# An antibody Fv against a Planctomycetota VOC domain

The target's penultimate residue, an arginine on a strand, lay among aromatic, aliphatic and acidic side chains of the antibody's heavy chain. The target was a VOC domain-containing protein from unclassified Planctomycetota, possibly a single domain of it. All structures and effects described here came from computational prediction, not from experiment.

Target sequence: MARFHHVGVPSKVRRDGETYLEGGKVHITDPGRHPYGFEYLRFERGSPLPKELQTMPHVAFMVESVEAALEGEKVVLPPLDATPELRVAFIMKDGVLIEVMQRR

Starting Fv: VH: QVQLQQSGPELVRPGVSVKISCKGSGYTFTDYYMHWVKQSHAKSLEWIGVFYPDYGKTNYNQKFKGRATMTVDKSSSTAYMELARLTSEDSAIYYCARDPGLSLFGHRFYYWGQGTSVTVSS VL: DIVLTQSPASLAVSLGQRATISCRASESVSYIFGNLMNWFQQKPGQPPKLLISAASSLASGVPARFIGSGSGTDFSLNIHPVEEDDTAMYFCQQTVSKPFTFGGGTKLEIK

Co-folded model of the target and the binder:
């Protein structure tokens, strides 16, 4: 069963406590420090991440298997190990951008 | 408003166990990982391990495996770390530290308990 | 285990000058999105306080005079201008591989 984690919200507003992800050219806030679980994403020009991630809100869920969650789905960002402990992917389902997250 | 309140100082003899508590308030306790960190008199910081509340498991630094036991009481929003078979080398300050969990940033420890001093004397 | 070697072990810096603290990792702490290296400040009698995450990102409420930099195995924390309130121990920490490890610490004093 998928478990809700955060809402990703693209934004051009610079915020205190942003962490810069150099490989994605994006500044991200900690959803755990937001009352509604919002992860604000402020992209720099030239980000290698898909356009959907840069422009659309997304809903993120913890899943048991990223690969299983992708079966039959439209893949936006294929599975990758974002850290040694975290595997992620993005899919589009019914017009909603969804991040699936797995502890490795 | 987030606070981690730890139990008070412990003075114990070698060979016994100590159980330290860390009560979280101002947040949803089970949404965050809880880590434990030892700081000895030599200033060194050592990671003891982590409790993952989302699936109820732990991961221990091998140095402490078999002696450290981490548990939580979800109803009281309290984490515990018990350290067994104490020696003088275990005299230290022990911290709990909250972690937002899995993220693209790795682990970030914004909030720490005040520390619990453990003194092991013969 | 990834060993973090900090240098110097201590330094004294005049008010308003620059303090530079180095952290070298025995293995790369880089991953696909960046470097999993944190910096902490610890004042006497207090727990560590997060200053920098992901090698260079300021934690909330931390002044811009704290500047983290580096990649791979070589990292630094620069404090400029140094203020009296900066007297503390400073630690680097990696979170790329368990067990998570800390540097041995650097004591900063204001002359």
């Amino acid at each position: 069963m998928a478990r809700f984690h955060h809402v990703g919200v693209p934004s051009k507003v610079r915020r205190d406590g942003e962490t810069y992800l150099e490989g994605g050219k994006v500044h991200i806030t900690d959803p755990g420090r937001h009352p509604y679980g919002f992860e604000y994403l402020r992209f720099e020009r030239g980000s290698p991440l898909p356009k959907e991630l840069q422009t659309m809100p997304h809903v993120a869920f913890m899943v048991e298997s990223v690969e299983a969650a992708l079966e039959g789905e439209k893949v936006v960002l294929p599975p990758l190990d974002a850290t040694p402990e975290l595997r992620v992917a993005f899919i589009m389902k019914d017009g909603v951008l969804i991040e699936v997250m797995q502890r490795r | 408003q987030v606070q981690l309140q730890q139990s008070g100082p412990e003075l114990v003899r070698p060979g016994v166990s100590v159980k330290i508590s860390c009560k979280g308030s101002g947040y949803t306790f089970t949404d965050y990982y809880m880590h434990w960190v030892k700081q000895s008199h030599a200033k060194s910081l050592e990671w003891i391990g982590v409790f993952y509340p989302d699936y109820g498991k732990t991961n221990y630094n091998q140095k402490f495996k078999g002696r450290a036991t981490m548990t939580v009481d979800k109803s009281s929003s309290t984490a515990y770390m018990e350290l067994a078979r104490l020696t003088s080398e275990d005299s230290a300050i022990y911290y709990c530290a909250r972690d937002p969990g899995l993220s693209l940033f790795g682990h970030r420890f914004y909030y720490w308990g005040q520390g619990t001093s453990v003194t092991v004397s013969s | 285990d990834i060993v973090l070697t900090q240098s110097p072990a201590s330094l004294a810096v005049s008010l308003g000058q620059r303090a530079t603290i180095s952290c070298r990792a025995s293995e790369s702490v880089s991953y696909i999105f960046g470097n999993l290296m944190n910096w902490f400040q610890q004042k006497p009698g207090q727990p560590p306080k997060l200053l920098i995450s992901a090698a260079s990102s300021l934690a909330s409420g931390v002044p811009a005079r704290f500047i983290g930099s580096g990649s791979g195995t070589d990292f630094s924390l620069n404090i400029h201008p140094v203020e009296e309130d900066d007297t503390a121990m400073y630690f680097c920490q990696q979170t790329v591989s368990k067990p998570f490890t800390f540097g041995g610490g650097t004591k900063l004093e204001i002359k």

Numbering ran sequentially along each chain, without an antibody scheme. Antibody residues carry VH or VL below, and unprefixed residues belong to the target. Each variant was built on and compared with the working design, the best found up to that point.

## The VL contacts at Ala82 and Asp16

VL I32V shortened a CDR-L1 isoleucine that rested against Ala82. Predicted binding was essentially unchanged, and the starting design was retained. Valine still reached Ala82, suggesting that the extra methyl group contributed little.

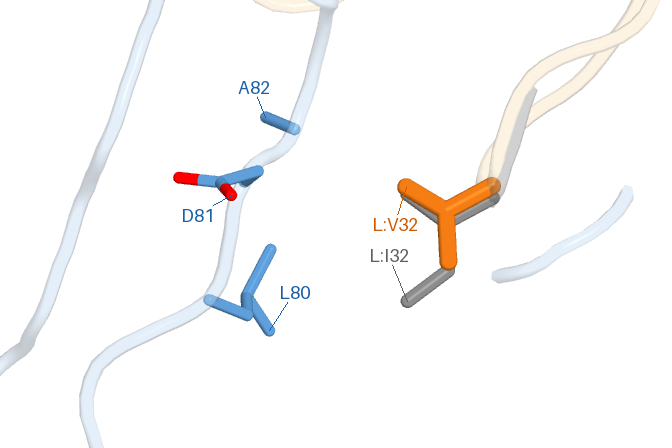
VL I32V beside Leu80, Asp81 and Ala82, with the old side chain in gray, the new one in orange and target residues in blue. Throughout, dashed lines are the polar contacts of just the one model drawn; the text follows the consensus of the predictions, so the two can differ.

VL I32L replaced the same Ala82 contact residue with its isomer. This was predicted to impair binding. Leucine met Leu80 instead, so the β-branched shape shared by isoleucine and valine may have suited Ala82 better.

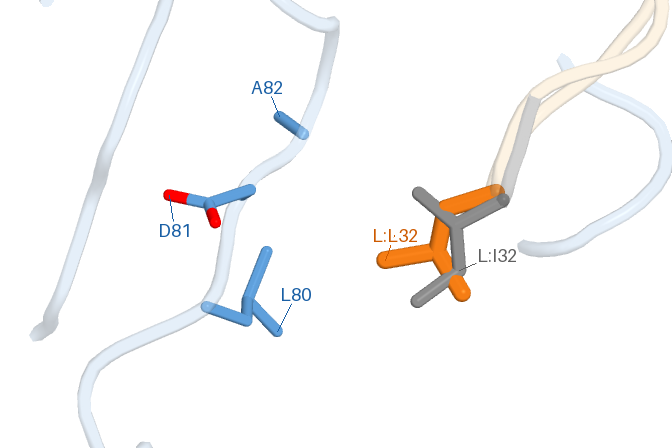
VL I32L with Leu80, Asp81 and Ala82.

In CDR-L2, VL S60N altered a serine hydrogen-bonded to Asp16. The mutation was predicted to destabilize the complex. Asparagine bonded to the Gly17 backbone instead, and the neighbouring VL Gly61 lost its backbone bond to Asp16. A small hydroxyl group probably fitted this acidic loop more closely.

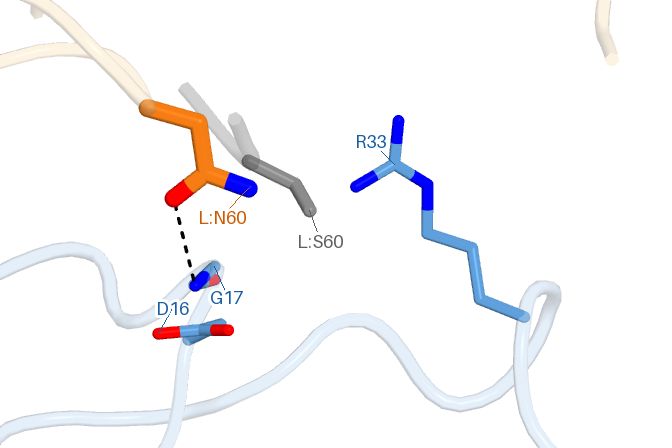
VL S60N near Asp16, Gly17 and Arg33.

## CDR-H3 and the light-chain loops

VH L102A + VL L36I changed a leucine nestled among Met62, Glu85, Leu86 and Arg103, and another lying on Thr83. Together they were predicted to impair binding. VL Ile36 kept Thr83, whereas VH Ala102 retained only Met62 and Leu86, and VH Tyr52 came against Arg103. Reduced packing was a plausible cause, although neither mutation was tested alone.

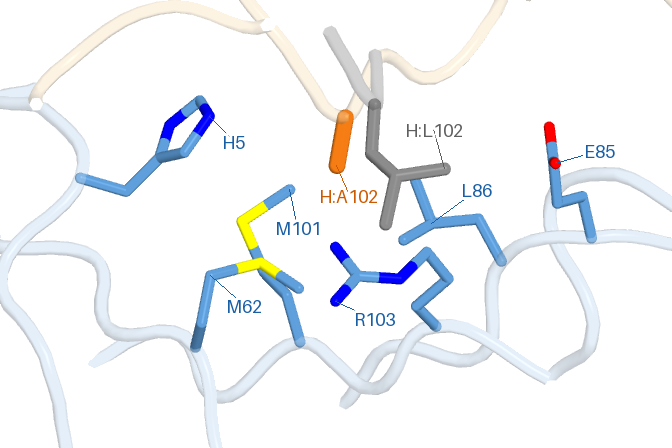
VH L102A among His5, Met62, Glu85, Leu86, Met101 and Arg103.

VH S103G + VH R108Q replaced a serine that grazed Thr83 and Leu86 and an arginine that formed a salt bridge with Asp30. The pair was predicted to improve binding greatly and became the working design. VH Gly103 remained in marginal contact, VH Gln108 hydrogen-bonded to Thr19, and VL Ser60 gained a bond to Arg33, while VL Phe33 left Leu80. Glycine's backbone freedom, the new polar contacts or both may have outweighed the lost salt bridge.

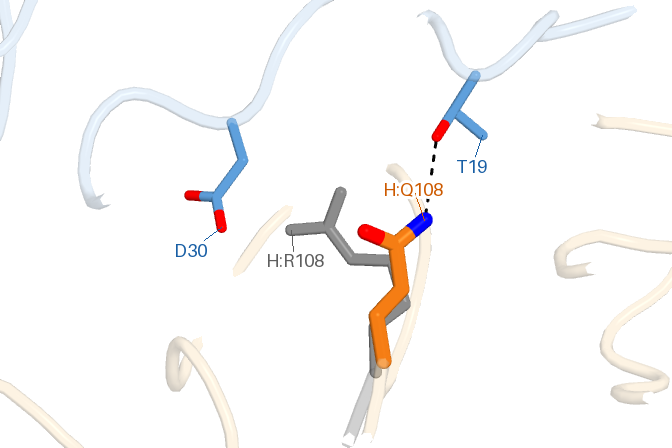
VH R108Q with Thr19 and Asp30.

VH Y110W + VL S60F enlarged a tyrosine lying against Arg33 and the serine now bonded to both Asp16 and Arg33. A less stable complex was predicted. Tryptophan only brushed Asp30 and Arg33, and phenylalanine touched the serine's partners without hydrogen-bonding to them. Either loss could have mattered, though the second echoed VL S60N.

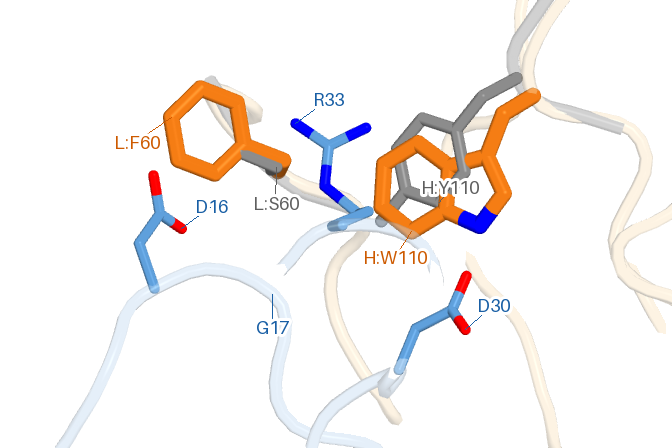
VL S60F and VH Y110W around Asp16, Gly17, Asp30 and Arg33.

## CDR-H2 and the VL face

VH D54E + VL F33Y modified an aspartate salt-bridged to Arg3 and Arg103, and a phenylalanine that covered Leu21, Gly23, Gly24 and Ala82 while bonding backbone to backbone with Glu22 and Gly23. This variant was predicted to impair binding severely. Glutamate merely touched Arg3, which paired with VH Asp31, and tyrosine kept the backbone bonds but lost Leu21. A misplaced carboxylate or a hydroxyl in a nonpolar patch could have been responsible.

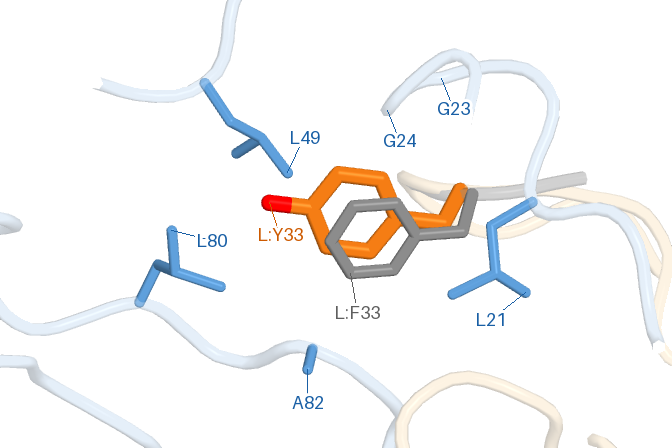
VL F33Y with Leu21, Gly23, Gly24, Leu49, Leu80 and Ala82.

VL S30Y put a ring where serine had made no consistent target contact. It was predicted to destabilize the complex. Tyrosine scarcely reached Glu22 and Gly23. Nearby VL aromatics gained packing, but the bond from VL Ser60 to Arg33 and the contact of VH Leu102 with Glu85 disappeared, hinting at an unfavourable shift of the interface.

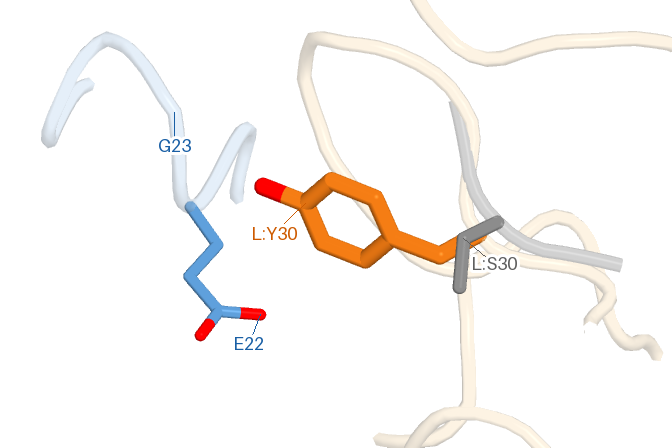
VL S30Y near Glu22 and Gly23.

VL Asn35 lay at the fringe of Glu22 and was enlarged by VL N35W. Binding was predicted to be strongly impaired. Tryptophan made similarly faint contact, and VH Leu102 again lost Glu85. These changes hardly explained so large an effect, although the indole may have distorted CDR-L1.

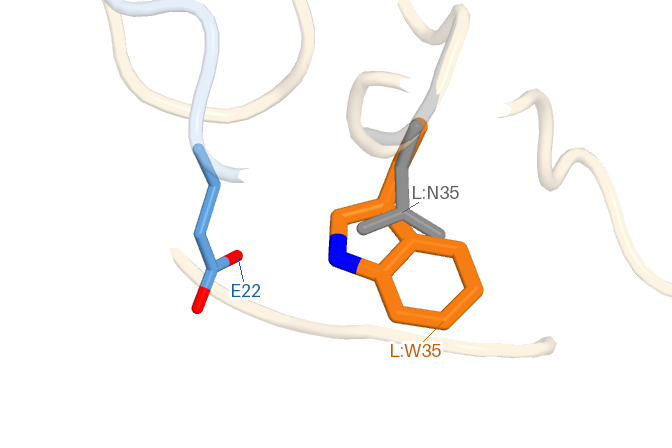
VL N35W beside Glu22.

VL L58F exchanged a leucine that only skimmed Gly17 and Glu18. The change was predicted to impair binding. Phenylalanine remained equally peripheral, and the contacts offered no explanation.

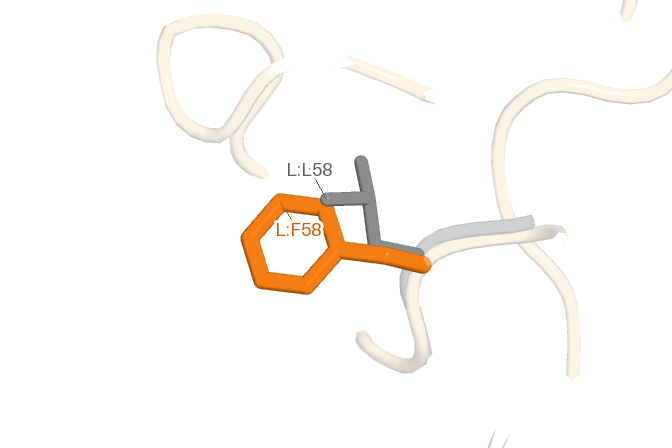
VL L58F, with no target residue close enough to be drawn.

## The Thr19 and Arg103 surfaces

VH F105R introduced a charge at a CDR-H3 phenylalanine lying across Thr19, Ile28 and Asp30. It was predicted to leave complex stability about the same and was not adopted. Arginine preserved those contacts and added a salt bridge to Asp30, so its long side chain and charge apparently compensated for the ring.

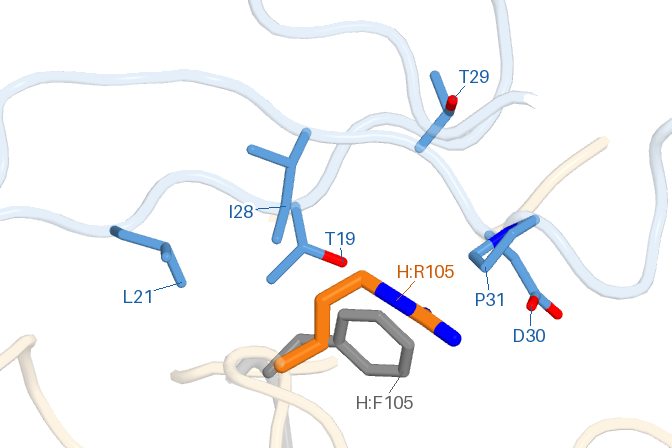
VH F105R over Thr19, Leu21, Ile28, Thr29, Asp30 and Pro31.

VL L36V + VL S57K changed a leucine by then in faint contact with Pro84, and a serine that lay on Thr19 and bonded to the Tyr20 backbone. The combination was predicted to destabilize the complex severely. No reliable binding arrangement emerged, so new contacts could not be assigned. Lysine may have been too long for the serine's site, but valine could also have contributed.

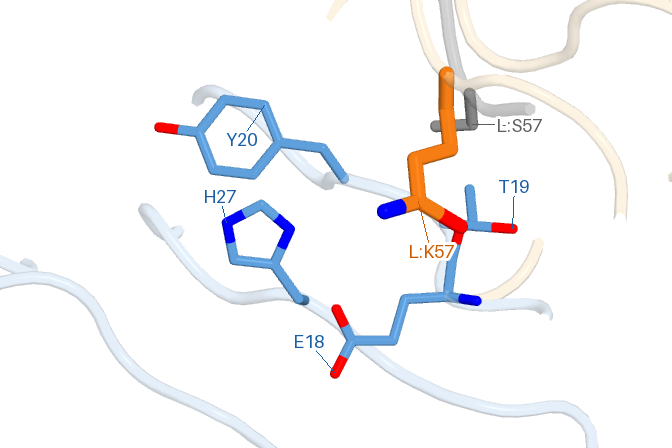
VL S57K with Glu18, Thr19, Tyr20 and His27.

In CDR-H2, VH Y55R replaced a tyrosine resting on Arg103. This too was predicted to impair binding. Arginine found a salt bridge with Glu64 but stayed against Arg103, where repulsion between like charges probably outweighed the gain.

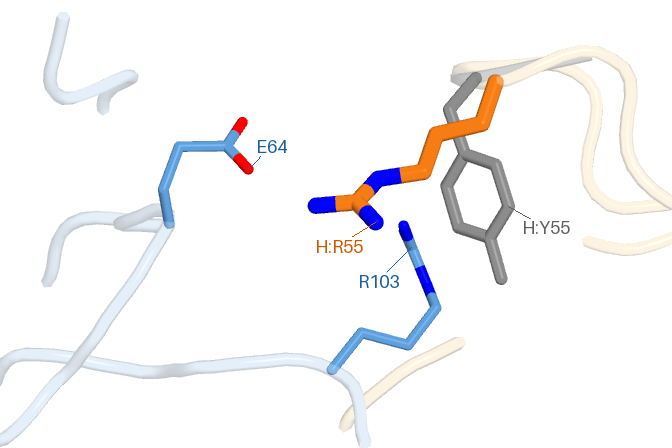
VH Y55R with Glu64 and Arg103.

VH D54T removed the carboxylate that bridged Arg3 and Arg103. On its own, it was predicted to destabilize the complex greatly. Threonine hydrogen-bonded only to Arg3, and neither a new salt bridge from VH Asp31 to Arg3 nor added tyrosine packing on Arg103 made up for it. Together with the glutamate variant, this suggested that both the charge and the length of aspartate mattered.

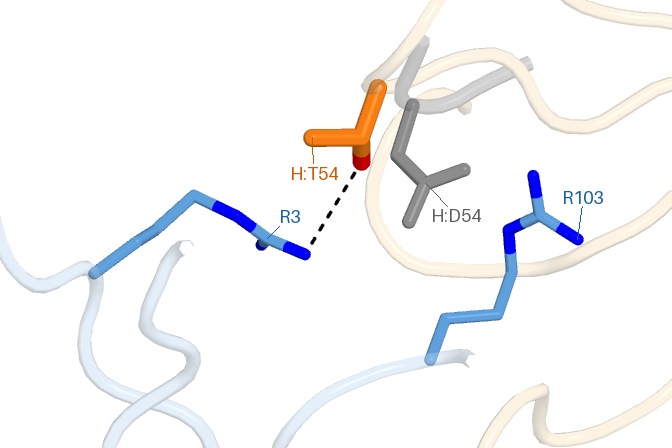
VH D54T with Arg3 and Arg103.

## The loops around Leu21 and Gly32

VL G34A added a methyl group to a CDR-L1 glycine that barely reached Glu22. The mutation was predicted to improve binding and was carried into the working design. Alanine itself only grazed Tyr20 and Leu21, but VL Tyr31 gained packing on Pro84, VL Phe33 on Leu80 and VH Leu104 on Leu86, while VH Tyr111 lost its bond to Arg33. The benefit was probably indirect, perhaps through a stiffer loop that positioned its aromatic residues better.

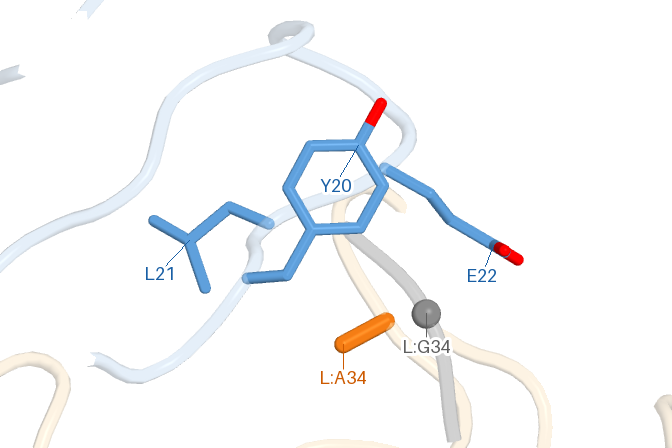
VL G34A near Tyr20, Leu21 and Glu22.

VH Y32F + VH G103D altered a tyrosine bonded to the Gly32 backbone and a glycine loosely adjoining Thr83, Leu86 and Met101. A large impairment of binding was predicted. Phenylalanine touched Gly32 without the hydrogen bond, and aspartate placed a negative charge near Asp30. Either could have been costly, even though VH Tyr111 regained its bond to Arg33.

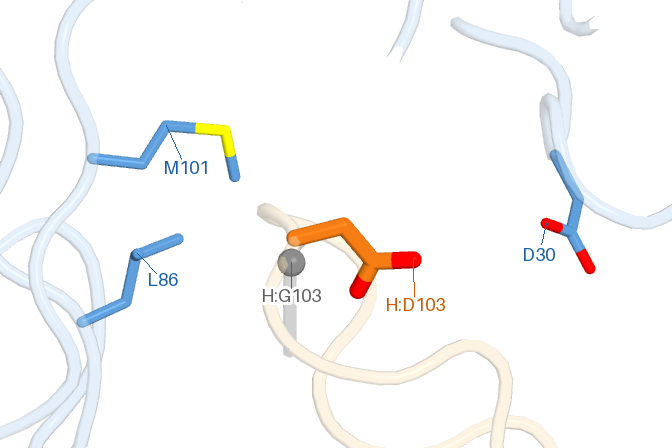
VH G103D with Asp30, Leu86 and Met101.

VH Y32M changed that Gly32-bonded tyrosine alone. It was predicted to destabilize the complex. Methionine made no lasting contact, and although new interactions formed elsewhere, CDR-H3 lost a backbone bond to His5 and packing on Leu86 and Pro31. The tyrosine's hydrogen bond may have helped hold the heavy chain in register.

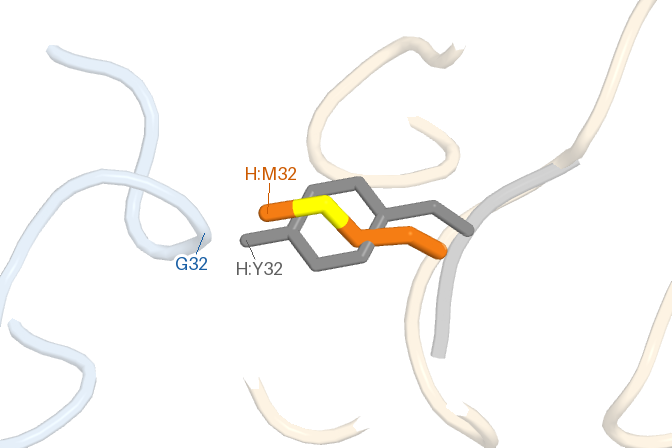
VH Y32M beside Gly32.

VH F105L shrank the phenylalanine that now spanned Thr19 and Ile28 through Pro31. The smaller residue was predicted to impair binding. Leucine lost Thr29 and Pro31, and VL Phe33 lost Leu21. It probably lacked both the ring's breadth and the compensating charge of arginine.

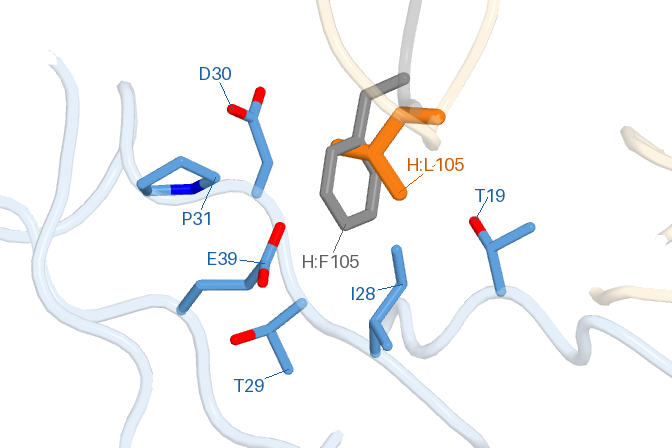
VH F105L with Thr19, Ile28, Thr29, Asp30, Pro31 and Glu39.

## The complex as a whole

The best design carried VH S103G + VH R108Q + VL G34A. It was predicted to bind much better than the starting Fv, with a confidently modelled interface.

Final Fv: VH: QVQLQQSGPELVRPGVSVKISCKGSGYTFTDYYMHWVKQSHAKSLEWIGVFYPDYGKTNYNQKFKGRATMTVDKSSSTAYMELARLTSEDSAIYYCARDPGLGLFGHQFYYWGQGTSVTVSS VL: DIVLTQSPASLAVSLGQRATISCRASESVSYIFANLMNWFQQKPGQPPKLLISAASSLASGVPARFIGSGSGTDFSLNIHPVEEDDTAMYFCQQTVSKPFTFGGGTKLEIK

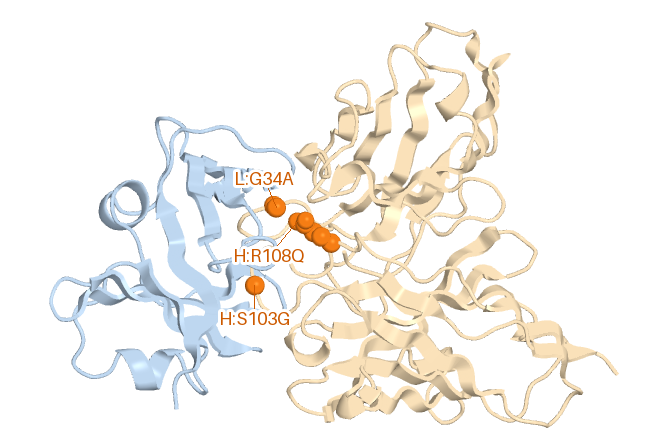
The final complex, with the target in pale blue, the Fv in pale orange and side chains that differ from the start as orange spheres.

The predictions favoured an aspartate at VH 54 between Arg3 and Arg103, with an uncharged tyrosine beside it at VH 55. On the Thr19 and Ile28 surface, VH 105 suited phenylalanine or an arginine able to reach Asp30. Tyrosine at VH 32 and serine at VL 60 were preferred as hydrogen-bond partners for Gly32 and the Asp16 loop, and a β-branched residue at VL 32 for Ala82. VH Leu102, VL Phe33 and VL Ser57 also carried the modelled interface, but were changed only in pairs.

The predicted gains came from modest side chains: alanine at VL 34, and glycine at VH 103 together with glutamine at VH 108. The predictions argued against added aromatic bulk at peripheral VL positions, positive charge beside Arg103 and, less certainly, negative charge near Asp30.